# A nanobody interface on an Anaerococcus ATP-cone protein

The target was an ATP-cone domain-containing protein from Anaerococcus, possibly a single domain of it: MTEKILTLLKEFLKNNNIEDLDIGEIMKSLSVDAIMSMISGNDEYVVKKNGNLEKFNADKLSRSIKNAADMAGMQLNSSDIAIILKDVADKLFHGDKKRLTRTNEVRNIVIDTLANEGFSKIRDAYEAYAQSQN

The starting binder was a nanobody (VHH) of 118 residues: ELQLVESGGGLVQAGGSLTVSCAASGRTIDDFRLGWSRQAPGKERELVAVIRSDGSTYYADTVKGRFTISRDNAKNTLYLQMNSLKPEDTAMYYCAAVDDDDFDSAYWGQGTQVTVSG

This is the structural model for those sequences.
């Protein structure tokens, strides 16, 4: 069953993007390892709340941290942002094979990283907007 | 894209009440987390209140019990009811929206001035 599903998905992906699939629904039937076997290259991905897969984009994460800083009335220099992004990415994709995470894990890691690196005011603003589920 | 326009600011006596509004266009607010921030002259911007897509709220300690954030998704509008106003509430009030799922997408209004005298 898993092999048949994987074969059908690989055939679909010949002419379509992985980002067009409801990965949240597919994960009910397939393991993360099986899903990642269909993805070529070394890109990292985020499973969105709606179940769709999106490539991890450091620029998008940088914008969210800058937005939280703006809400808190603080400015971050480029060195601070680079350090925060590196630490977040390292925690999200730790280990040789981990290339998939979820939106809520990204949020939790960002919150923890901001607090640990002395940006508690920015963490509070980020958390007030970002933290809404269990 | 989502556009936000604040209105309802003005001059109010201390102890009075005022409601500011934030009208959204271009997209519906249903899937957004919405908030108010303010900036007084010579001070840093501060977060005032947030209402999330599930209706849960956050209030800064300086406004808790006096301010109420609410949303009307049918009118595509965010509100901040401000009661028991103090001179220290004098500020430019900005609304903001953050996508419920895409935390890097934030939108800001241009602000409405609230001035509390007395």
């Amino acid at each position: 069953m898993t092999e048949k599903i994987l074969t059908l998905l690989k055939e679909f992906l010949k002419n379509n993007n992985i980002e067009d699939l409801d990965i949240g629904e597919i994960m009910k039937s397939l393991s993360v390892d099986a899903i990642m076997s269909m993805i070529s290259g070394n890109d990292e991905y985020v499973v969105k709340k709606n179940g769709n897969l999106e490539k991890f984009n450091a620029d998008k994460l940088s914008r969210s941290i800058k937005n939280a800083a703006d809400m808190a009335g603080m400015q971050l220099n480029s060195s601070d942002i680079a350090i925060i992004l590196k630490d977040v990415a390292d925690k999200l994709f730790h280990g040789d094979k981990k290339r998939l995470t979820r939106t809520n894990e990204v949020r939790n890691i960002v919150i923890d990283t901001l607090a640990n690196e002395g940006f508690s005011k920015i963490r509070d603003a980020y958390e007030a907007y970002a933290q809404s589920q269990n | 894209e989502l556009q936000l326009v604040e209105s309802g600011g003005g001059l109010v006596q201390a102890g009075g009440s005022l409601t500011v509004s934030c009208a959204a266009s271009g997209r519906t607010i249903d899937d957004f987390r919405l908030g108010w921030s303010r900036q007084a002259p010579g001070k840093e911007r501060e977060l005032v209140a947030v209402i999330r897509s599930d209706g849960s709220t956050y209030y800064a300690d300086t406004v808790k019990g006096r301010f109420t954030i609410s949303r009307d998704n049918a009118k595509n509008t965010l509100y901040l009811q401000m009661n028991s106003l103090k001179p220290e509430d004098t500020a430019m009030y900005y609304c903001a929206a953050v996508d419920d799922d895409d935390f890097d997408s934030a939108y800001w209004g241009q602000g409405t001035q609230v001035t509390v005298s007395g």

Residues are numbered sequentially along each chain, without an antibody numbering scheme. All structures and effects on binding were predicted by computation, and nothing was measured.

The target site had a basic patch formed by Lys48, Lys49, Lys60, Arg63 and Arg107, with acidic Glu54 among them. One helix presented Ser64, Asn67 and Met71, and another near the C terminus presented Ala125, Tyr126, Ala128, Tyr129 and Ala130. The nanobody's acidic CDR3 reached the basic patch and both helices, while CDR1 and CDR2 met the C-terminal helix. Each round mutated the reference, meaning the best design up to that point, and was compared with it.

## The middle of CDR3

Round 1 made Asp102Tyr + Phe103Leu. Asp102 had formed a salt bridge with target Lys60 while lying near Glu54, and Phe103 had rested against target Leu61, Ser64, Val106 and Tyr126. By the model, the variant was more likely to bind, and it became the reference. Tyr102 lay against Lys60, while Leu103 met target Tyr126, Tyr129 and Ala130 and hydrogen-bonded through its backbone to Asn67. Binder Asp101 exchanged a backbone contact with target Lys49 for a salt bridge to Lys48. The smaller leucine may have seated the loop better, though the mutations were not tested separately.

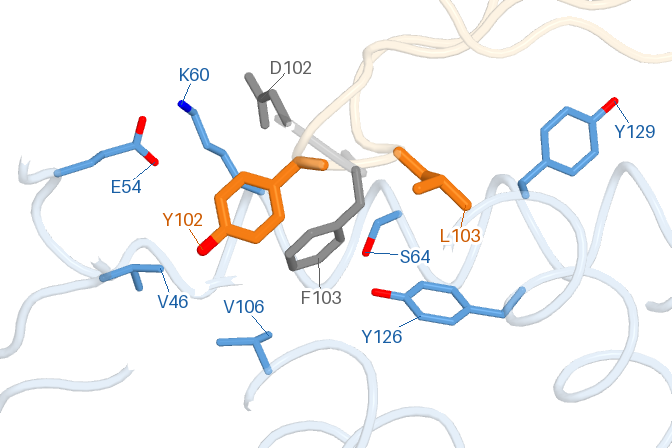
Phe103Leu + Asp102Tyr, with old side chains in gray, new ones in orange and target residues, including Glu54, Lys60, Tyr126 and Tyr129, in blue. These views use one predicted model apiece and draw its polar contacts as dashes; the discussion ignores those that don't recur across predictions.

Round 2 tried Leu103Gln + Ala106Tyr, replacing the leucine on the target's C-terminal helix and an alanine that touched target Asn67. The model rated this design less likely to bind. Gln103 hydrogen-bonded to target Glu54 and Lys60, and Tyr106 added contacts with Asp70 and Met71, but binder Asp104 lost its salt bridge to Arg63. The new polar bonds apparently did not make up for drawing residue 103 away from the helix.

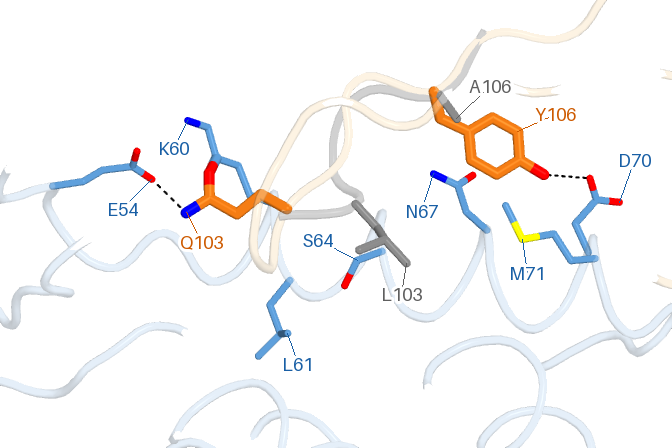
Leu103Gln + Ala106Tyr near target Glu54, Lys60, Asp70 and Met71, with the old binder laid onto the new pose.

## Around target Tyr129

In round 3, Val50Gly + Val98Tyr changed valines that both touched target Tyr129, with Val50 also meeting Ala128 and Val98 meeting Met71. Binding was predicted to be far less likely. The nanobody could not be placed reliably, so no new contacts could be read. Glycine may have left a gap where tyrosine added too much bulk nearby.

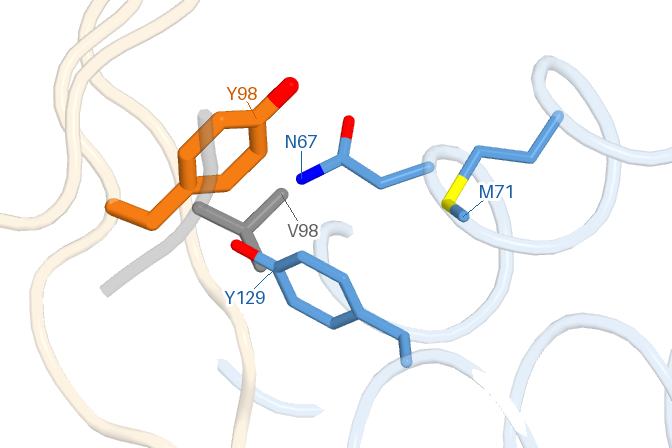
Val98Tyr beside target Asn67, Met71 and Tyr129.

Round 4 combined Gly35Ser + Leu103His + Asp104Ile. Gly35 had grazed target Tyr129, Leu103 had leaned on the same ring, and Asp104 had touched target Lys60 and paired with Arg63. This variant was far less likely to bind, by the model, and had no dependable pose. Losing a carboxylate beside basic residues was one plausible cause.

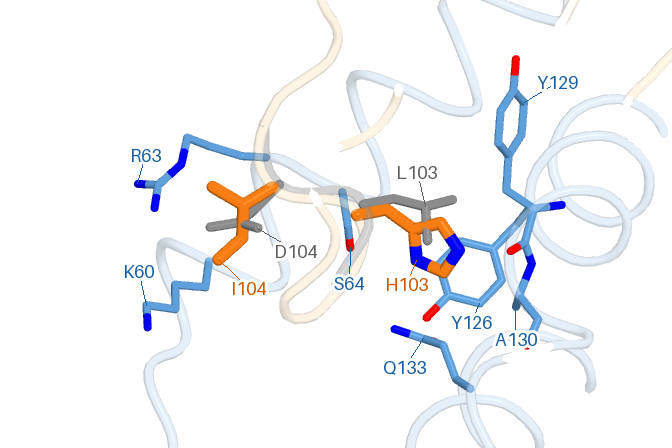
Leu103His + Asp104Ile among target Lys60, Arg63, Tyr126 and Tyr129.

## CDR2 and the acidic residues of CDR3

Tyr58Arg + Asp104Glu followed in round 5. Tyr58 had covered target Ala128, and Asp104 had held the salt bridge to Arg63. The model judged the result far less likely to bind. The nanobody adopted a different pose, with Arg58 bonded to the backbone of target Asn134 and Glu104 paired with Lys49 and Arg107. Keeping the negative charge was thus insufficient here, perhaps because the original pose needed aspartate's shorter reach, the tyrosine, or both.

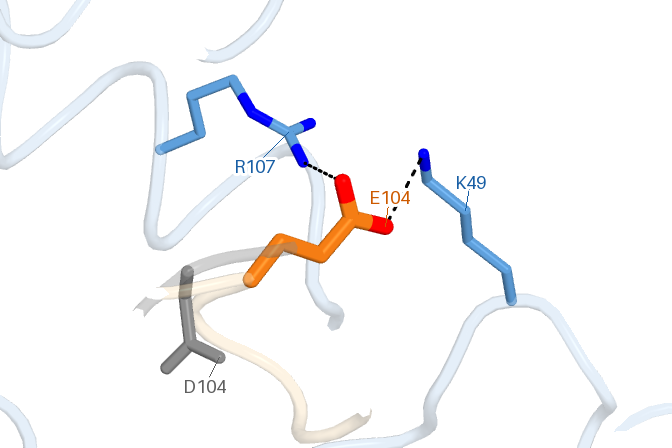
Asp104Glu with target Lys49 and Arg107, the old binder superimposed on the new pose.

Round 6 introduced Tyr58Phe + Asp101Thr + Ala106Ile. The old residues had contacted target Ala128, Lys48 and Asn67, respectively, Asp101 through a salt bridge. The design came out far less likely to bind in the model. No trustworthy pose emerged to show whether the missing hydroxyl or the new branched side chains mattered.

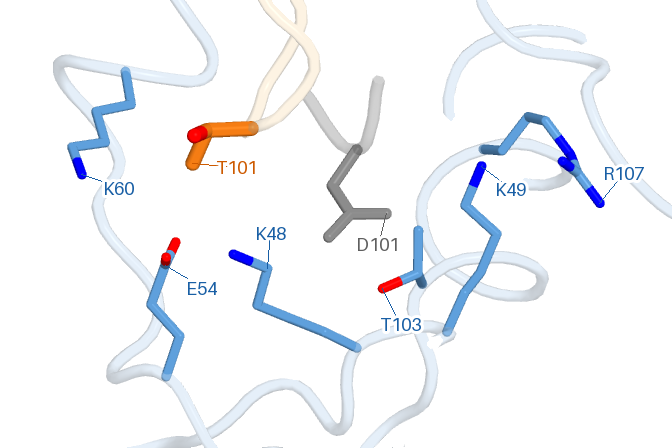
Asp101Thr amid target Lys48, Lys49, Glu54 and Lys60.

Round 7 paired Tyr58Arg + Asp101Thr, again replacing the residues on target Ala128 and Lys48 but leaving binder Ala106 alone. By the model, it too was far less likely to bind, and its placement was uncertain. Ala106Ile was therefore not required for a large drop, although the effects at positions 58 and 101 remained entangled.

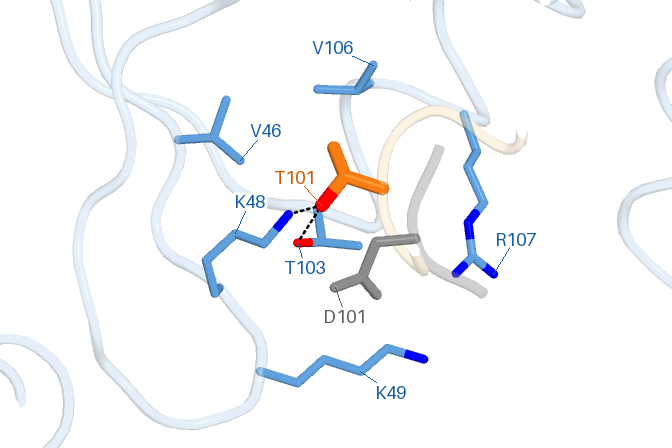
Asp101Thr with target Val46, Lys48, Lys49 and Arg107.

## CDR3 between the basic patch and the helices

Round 8 made Asp101Glu + Leu103Asn, altering the partner of target Lys48 and the leucine against Tyr126, Tyr129 and Ala130. The model found it about as likely to bind, and the reference was retained. Glu101 kept the salt bridge and also reached target Lys49 and Thr103. Asn103 kept the Tyr129 contact and the backbone bond to Asn67. Asparagine resembles leucine in shape, which may have preserved the loop's position, while the glutamate may have offset lost packing.

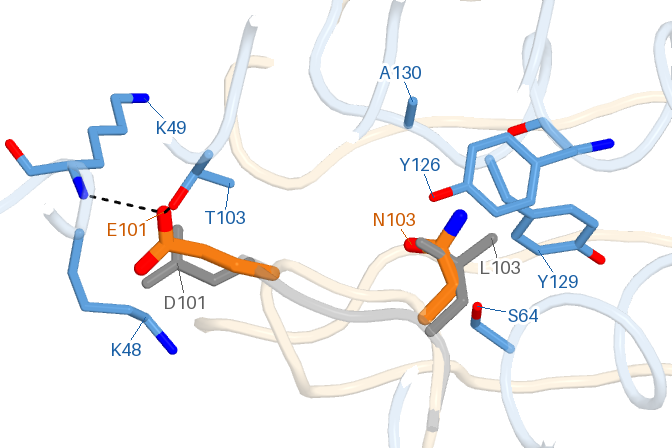
Leu103Asn + Asp101Glu near target Lys48, Lys49, Thr103 and Tyr129.

In round 9, Val98Tyr + Asp104Gln replaced the valine on target Met71 and Tyr129 and the aspartate paired with Arg63. Modelled binding became far less likely, with no reliable pose. Crowding at 98 and loss of charge at 104 were both reasonable explanations.

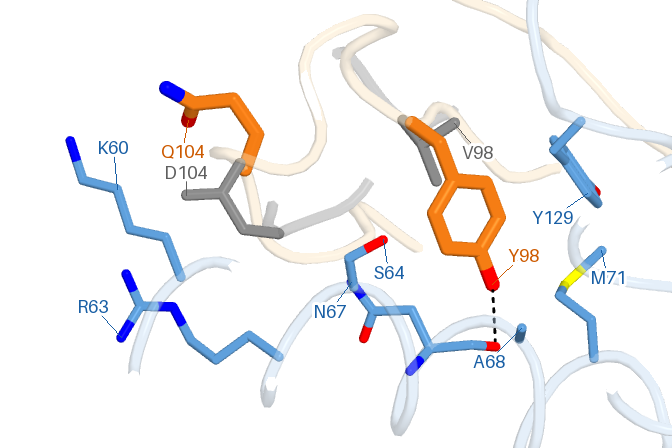
Asp104Gln + Val98Tyr beside target Lys60, Arg63, Met71 and Tyr129.

Round 10 tested Asp100Glu + Ser105Lys. Asp100 had formed a salt bridge with target Lys49, and Ser105 had only brushed Asn67. The variant was more likely to bind, by the model, and both mutations entered the reference. Glu100 bonded through its backbone to target Arg107 in place of the salt bridge, and Lys105 stayed marginal. Binder Arg33 gained a hydrogen bond to the backbone of target Gln131. A small loop adjustment may have helped, but the contacts gave no clear explanation.

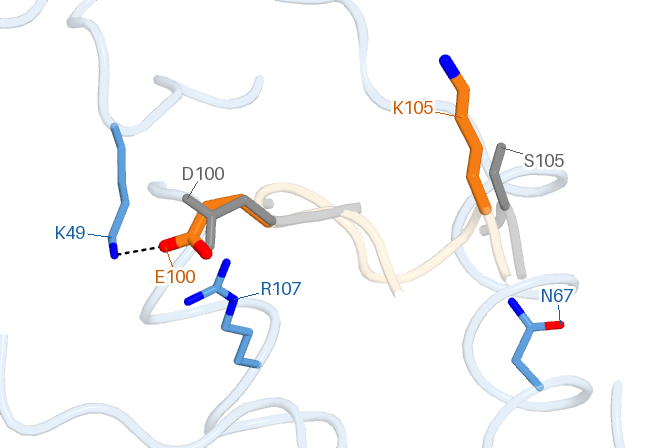
Asp100Glu + Ser105Lys with target Lys49, Asn67 and Arg107.

Round 11 brought Tyr102Ile + Leu103Ile. Tyr102 had lain against target Val46 and Lys60, and Leu103 had linked Asn67 with the C-terminal helix. The model considered this pair less likely to bind. Ile102 met target Leu61 and Val106, while Ile103 left the leucine's partners for Ser64. Isoleucine branches close to the backbone and may have reshaped the loop despite being just as hydrophobic as leucine.

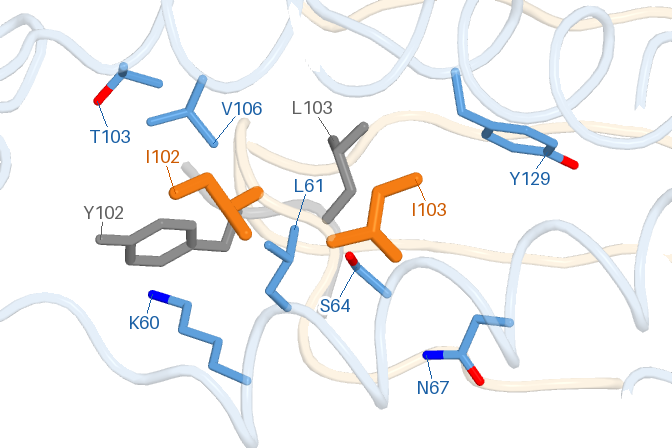
Tyr102Ile + Leu103Ile among target Leu61, Ser64, Asn67 and Val106.

Round 12 applied Tyr102Asp + Leu103Phe + Asp104Gly, returning those same positions to their starting residues and removing the side chain that met target Lys60 and Arg63. It was far less likely to bind, according to the model. Asp102 and Gly104 made only glancing contact, and Phe103 moved to target Val46, Lys60 and Val106. Without the Arg63 salt bridge and the backbone bonds to Asn67, the loop was probably poorly anchored.

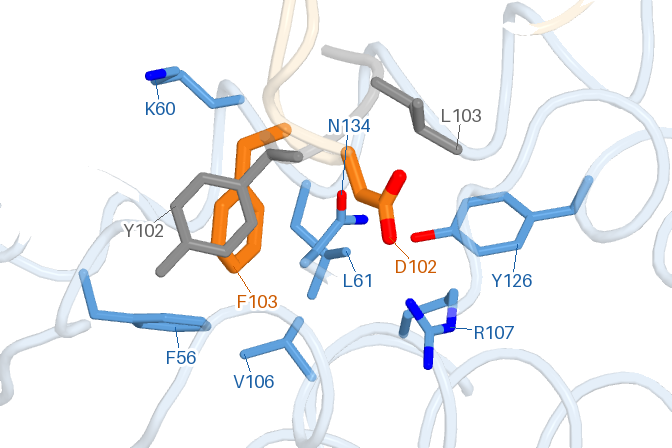
Leu103Phe + Tyr102Asp near target Lys60, Leu61, Val106 and Tyr126, with the old binder overlaid on the new pose.

## The CDRs along the basic patch and C terminus

Round 13 made Arg33Ala + Ser56Phe + Tyr102Asp. Arg33 had bonded to the target backbone at Tyr129, Ala130 and Gln131 while sitting near the like charge of Arg107. Ser56 had no consistent contact, and Tyr102 had touched target Val46 and Lys60. The model rated the variant more likely to bind, making it the reference. Ala33 still touched Tyr129, Phe56 skimmed target Ala128, and Asp102 formed salt bridges with Lys48 and Lys60 despite nearby Glu54. Relief of repulsion and better charge pairing may both have contributed.

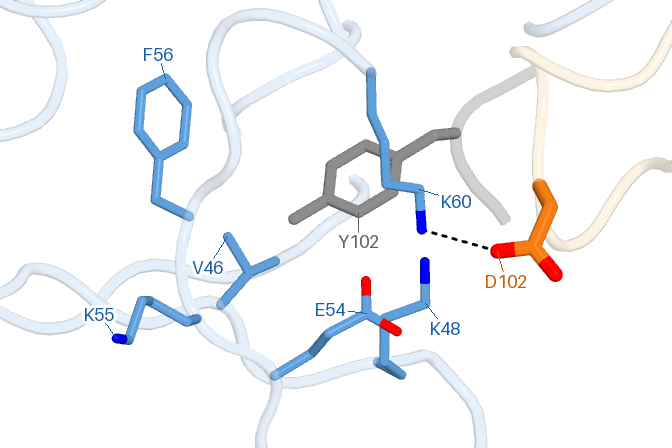
Tyr102Asp beside target Val46, Lys48, Glu54 and Lys60.

Arg52Val + Asp101Gly came in round 14. Arg52 had bonded to the backbone of target Glu127 and Gln131, and Asp101 had bonded through its own backbone to Lys48. The predicted likelihood of binding was essentially unchanged, and neither mutation was kept. Val52 and binder Phe56 rested on Gln131, while Gly101 scarcely reached Lys48. New contacts, including those from binder Glu100 to target Ser132 and Gln133, may have balanced the lost bonds.

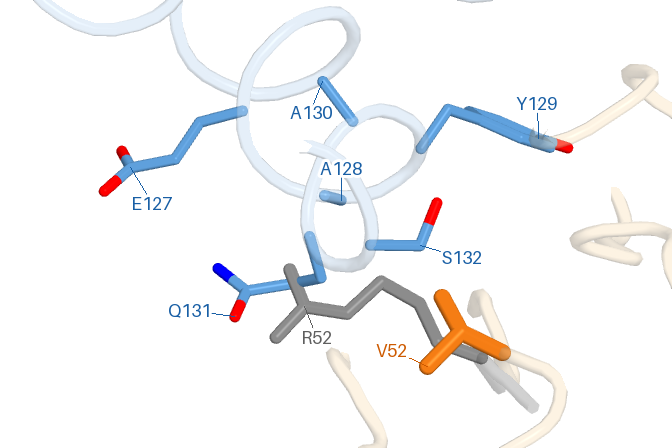
Arg52Val along the target stretch from Glu127 to Ser132.

Round 15 combined Arg52Ala + Glu100Tyr + Asp102Glu. Arg52 had held the target backbone, Glu100 had bonded to Arg107, and Asp102 had bridged Lys48 and Lys60. By the model, this design was less likely to bind. Ala52 made little contact, Tyr100 added contacts with target Lys49, Ser132 and Gln133, and Glu102 paired with Lys60 but not Lys48. The added packing seemingly failed to cover the losses.

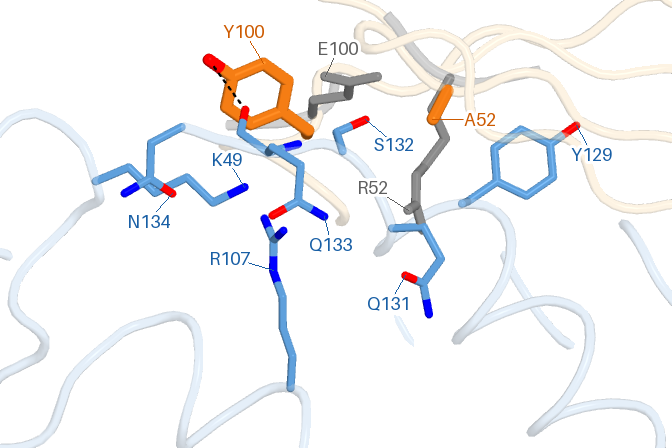
Glu100Tyr + Arg52Ala near target Lys49, Arg107, Gln131 and Ser132.

Round 16 tried Val50Leu + Lys105Leu. Val50 had sat against target Ala128 and Tyr129, and Lys105 had lightly touched Asn67. The variant was predicted to be less likely to bind. Both leucines kept their predecessors' partners, while binder Arg52 lost its bond to target Glu127. That bond had also disappeared in round 14 without a net cost, so the contacts did not settle the cause.

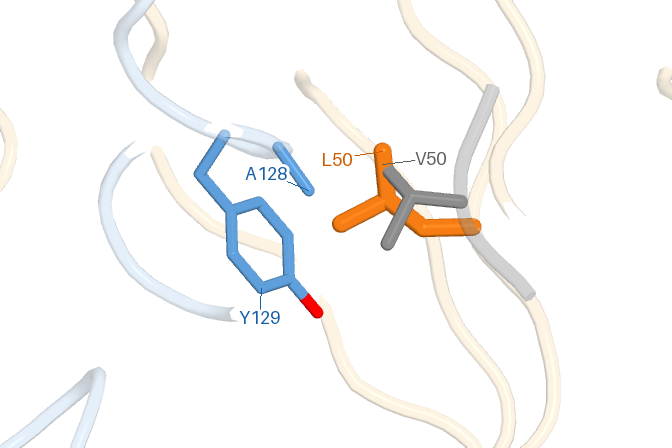
Val50Leu against target Ala128 and Tyr129.

## The interface as a whole

The best design came from round 13 and carried Arg33Ala + Ser56Phe + Asp100Glu + Phe103Leu + Ser105Lys, with position 102 back at its original aspartate. By the model, it was far more likely to bind than the starting nanobody, and its interface was predicted with confidence.

Its sequence was: ELQLVESGGGLVQAGGSLTVSCAASGRTIDDFALGWSRQAPGKERELVAVIRSDGFTYYADTVKGRFTISRDNAKNTLYLQMNSLKPEDTAMYYCAAVDEDDLDKAYWGQGTQVTVSG

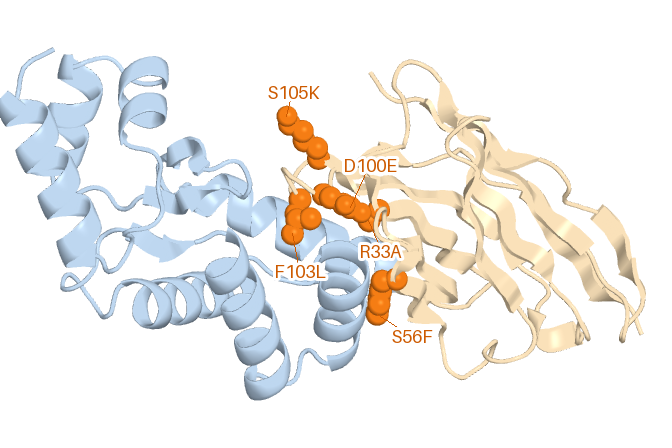
The whole final complex, with the target in pale blue, the binder in pale orange and side chains that differ from the start as orange spheres.

Because mutations always came in groups, preferences at single positions are inferences. The predictions favored an acidic CDR3, with Asp104 paired to target Arg63 and Asp102 between Lys48 and Lys60, although tyrosine also served at 102. At 103 they favored leucine, its side chain on the target's C-terminal helix and its backbone bonded to Asn67. Similarly shaped asparagine was tolerated alongside Asp101Glu.

On the helices, the predictions favored compact nonpolar residues: Val50 on target Ala128 and Tyr129, Val98 on Met71 and Tyr129, and Ala106 on Asn67. Binder Tyr58 covered target Ala128, and framework Leu47 and Trp108 met Met71. A small neutral residue at 33 appeared to suit the neighborhood of target Arg107, while binder positions 52 and 101 allowed some variation.

The changes to avoid were replacing Asp104 or Tyr58 and putting tyrosine at 98 or threonine at 101, since every design with one of these was predicted to be far less likely to bind. Designs that changed the size of Val50, or put glutamine, isoleucine or an aromatic ring at 103, were also disfavored.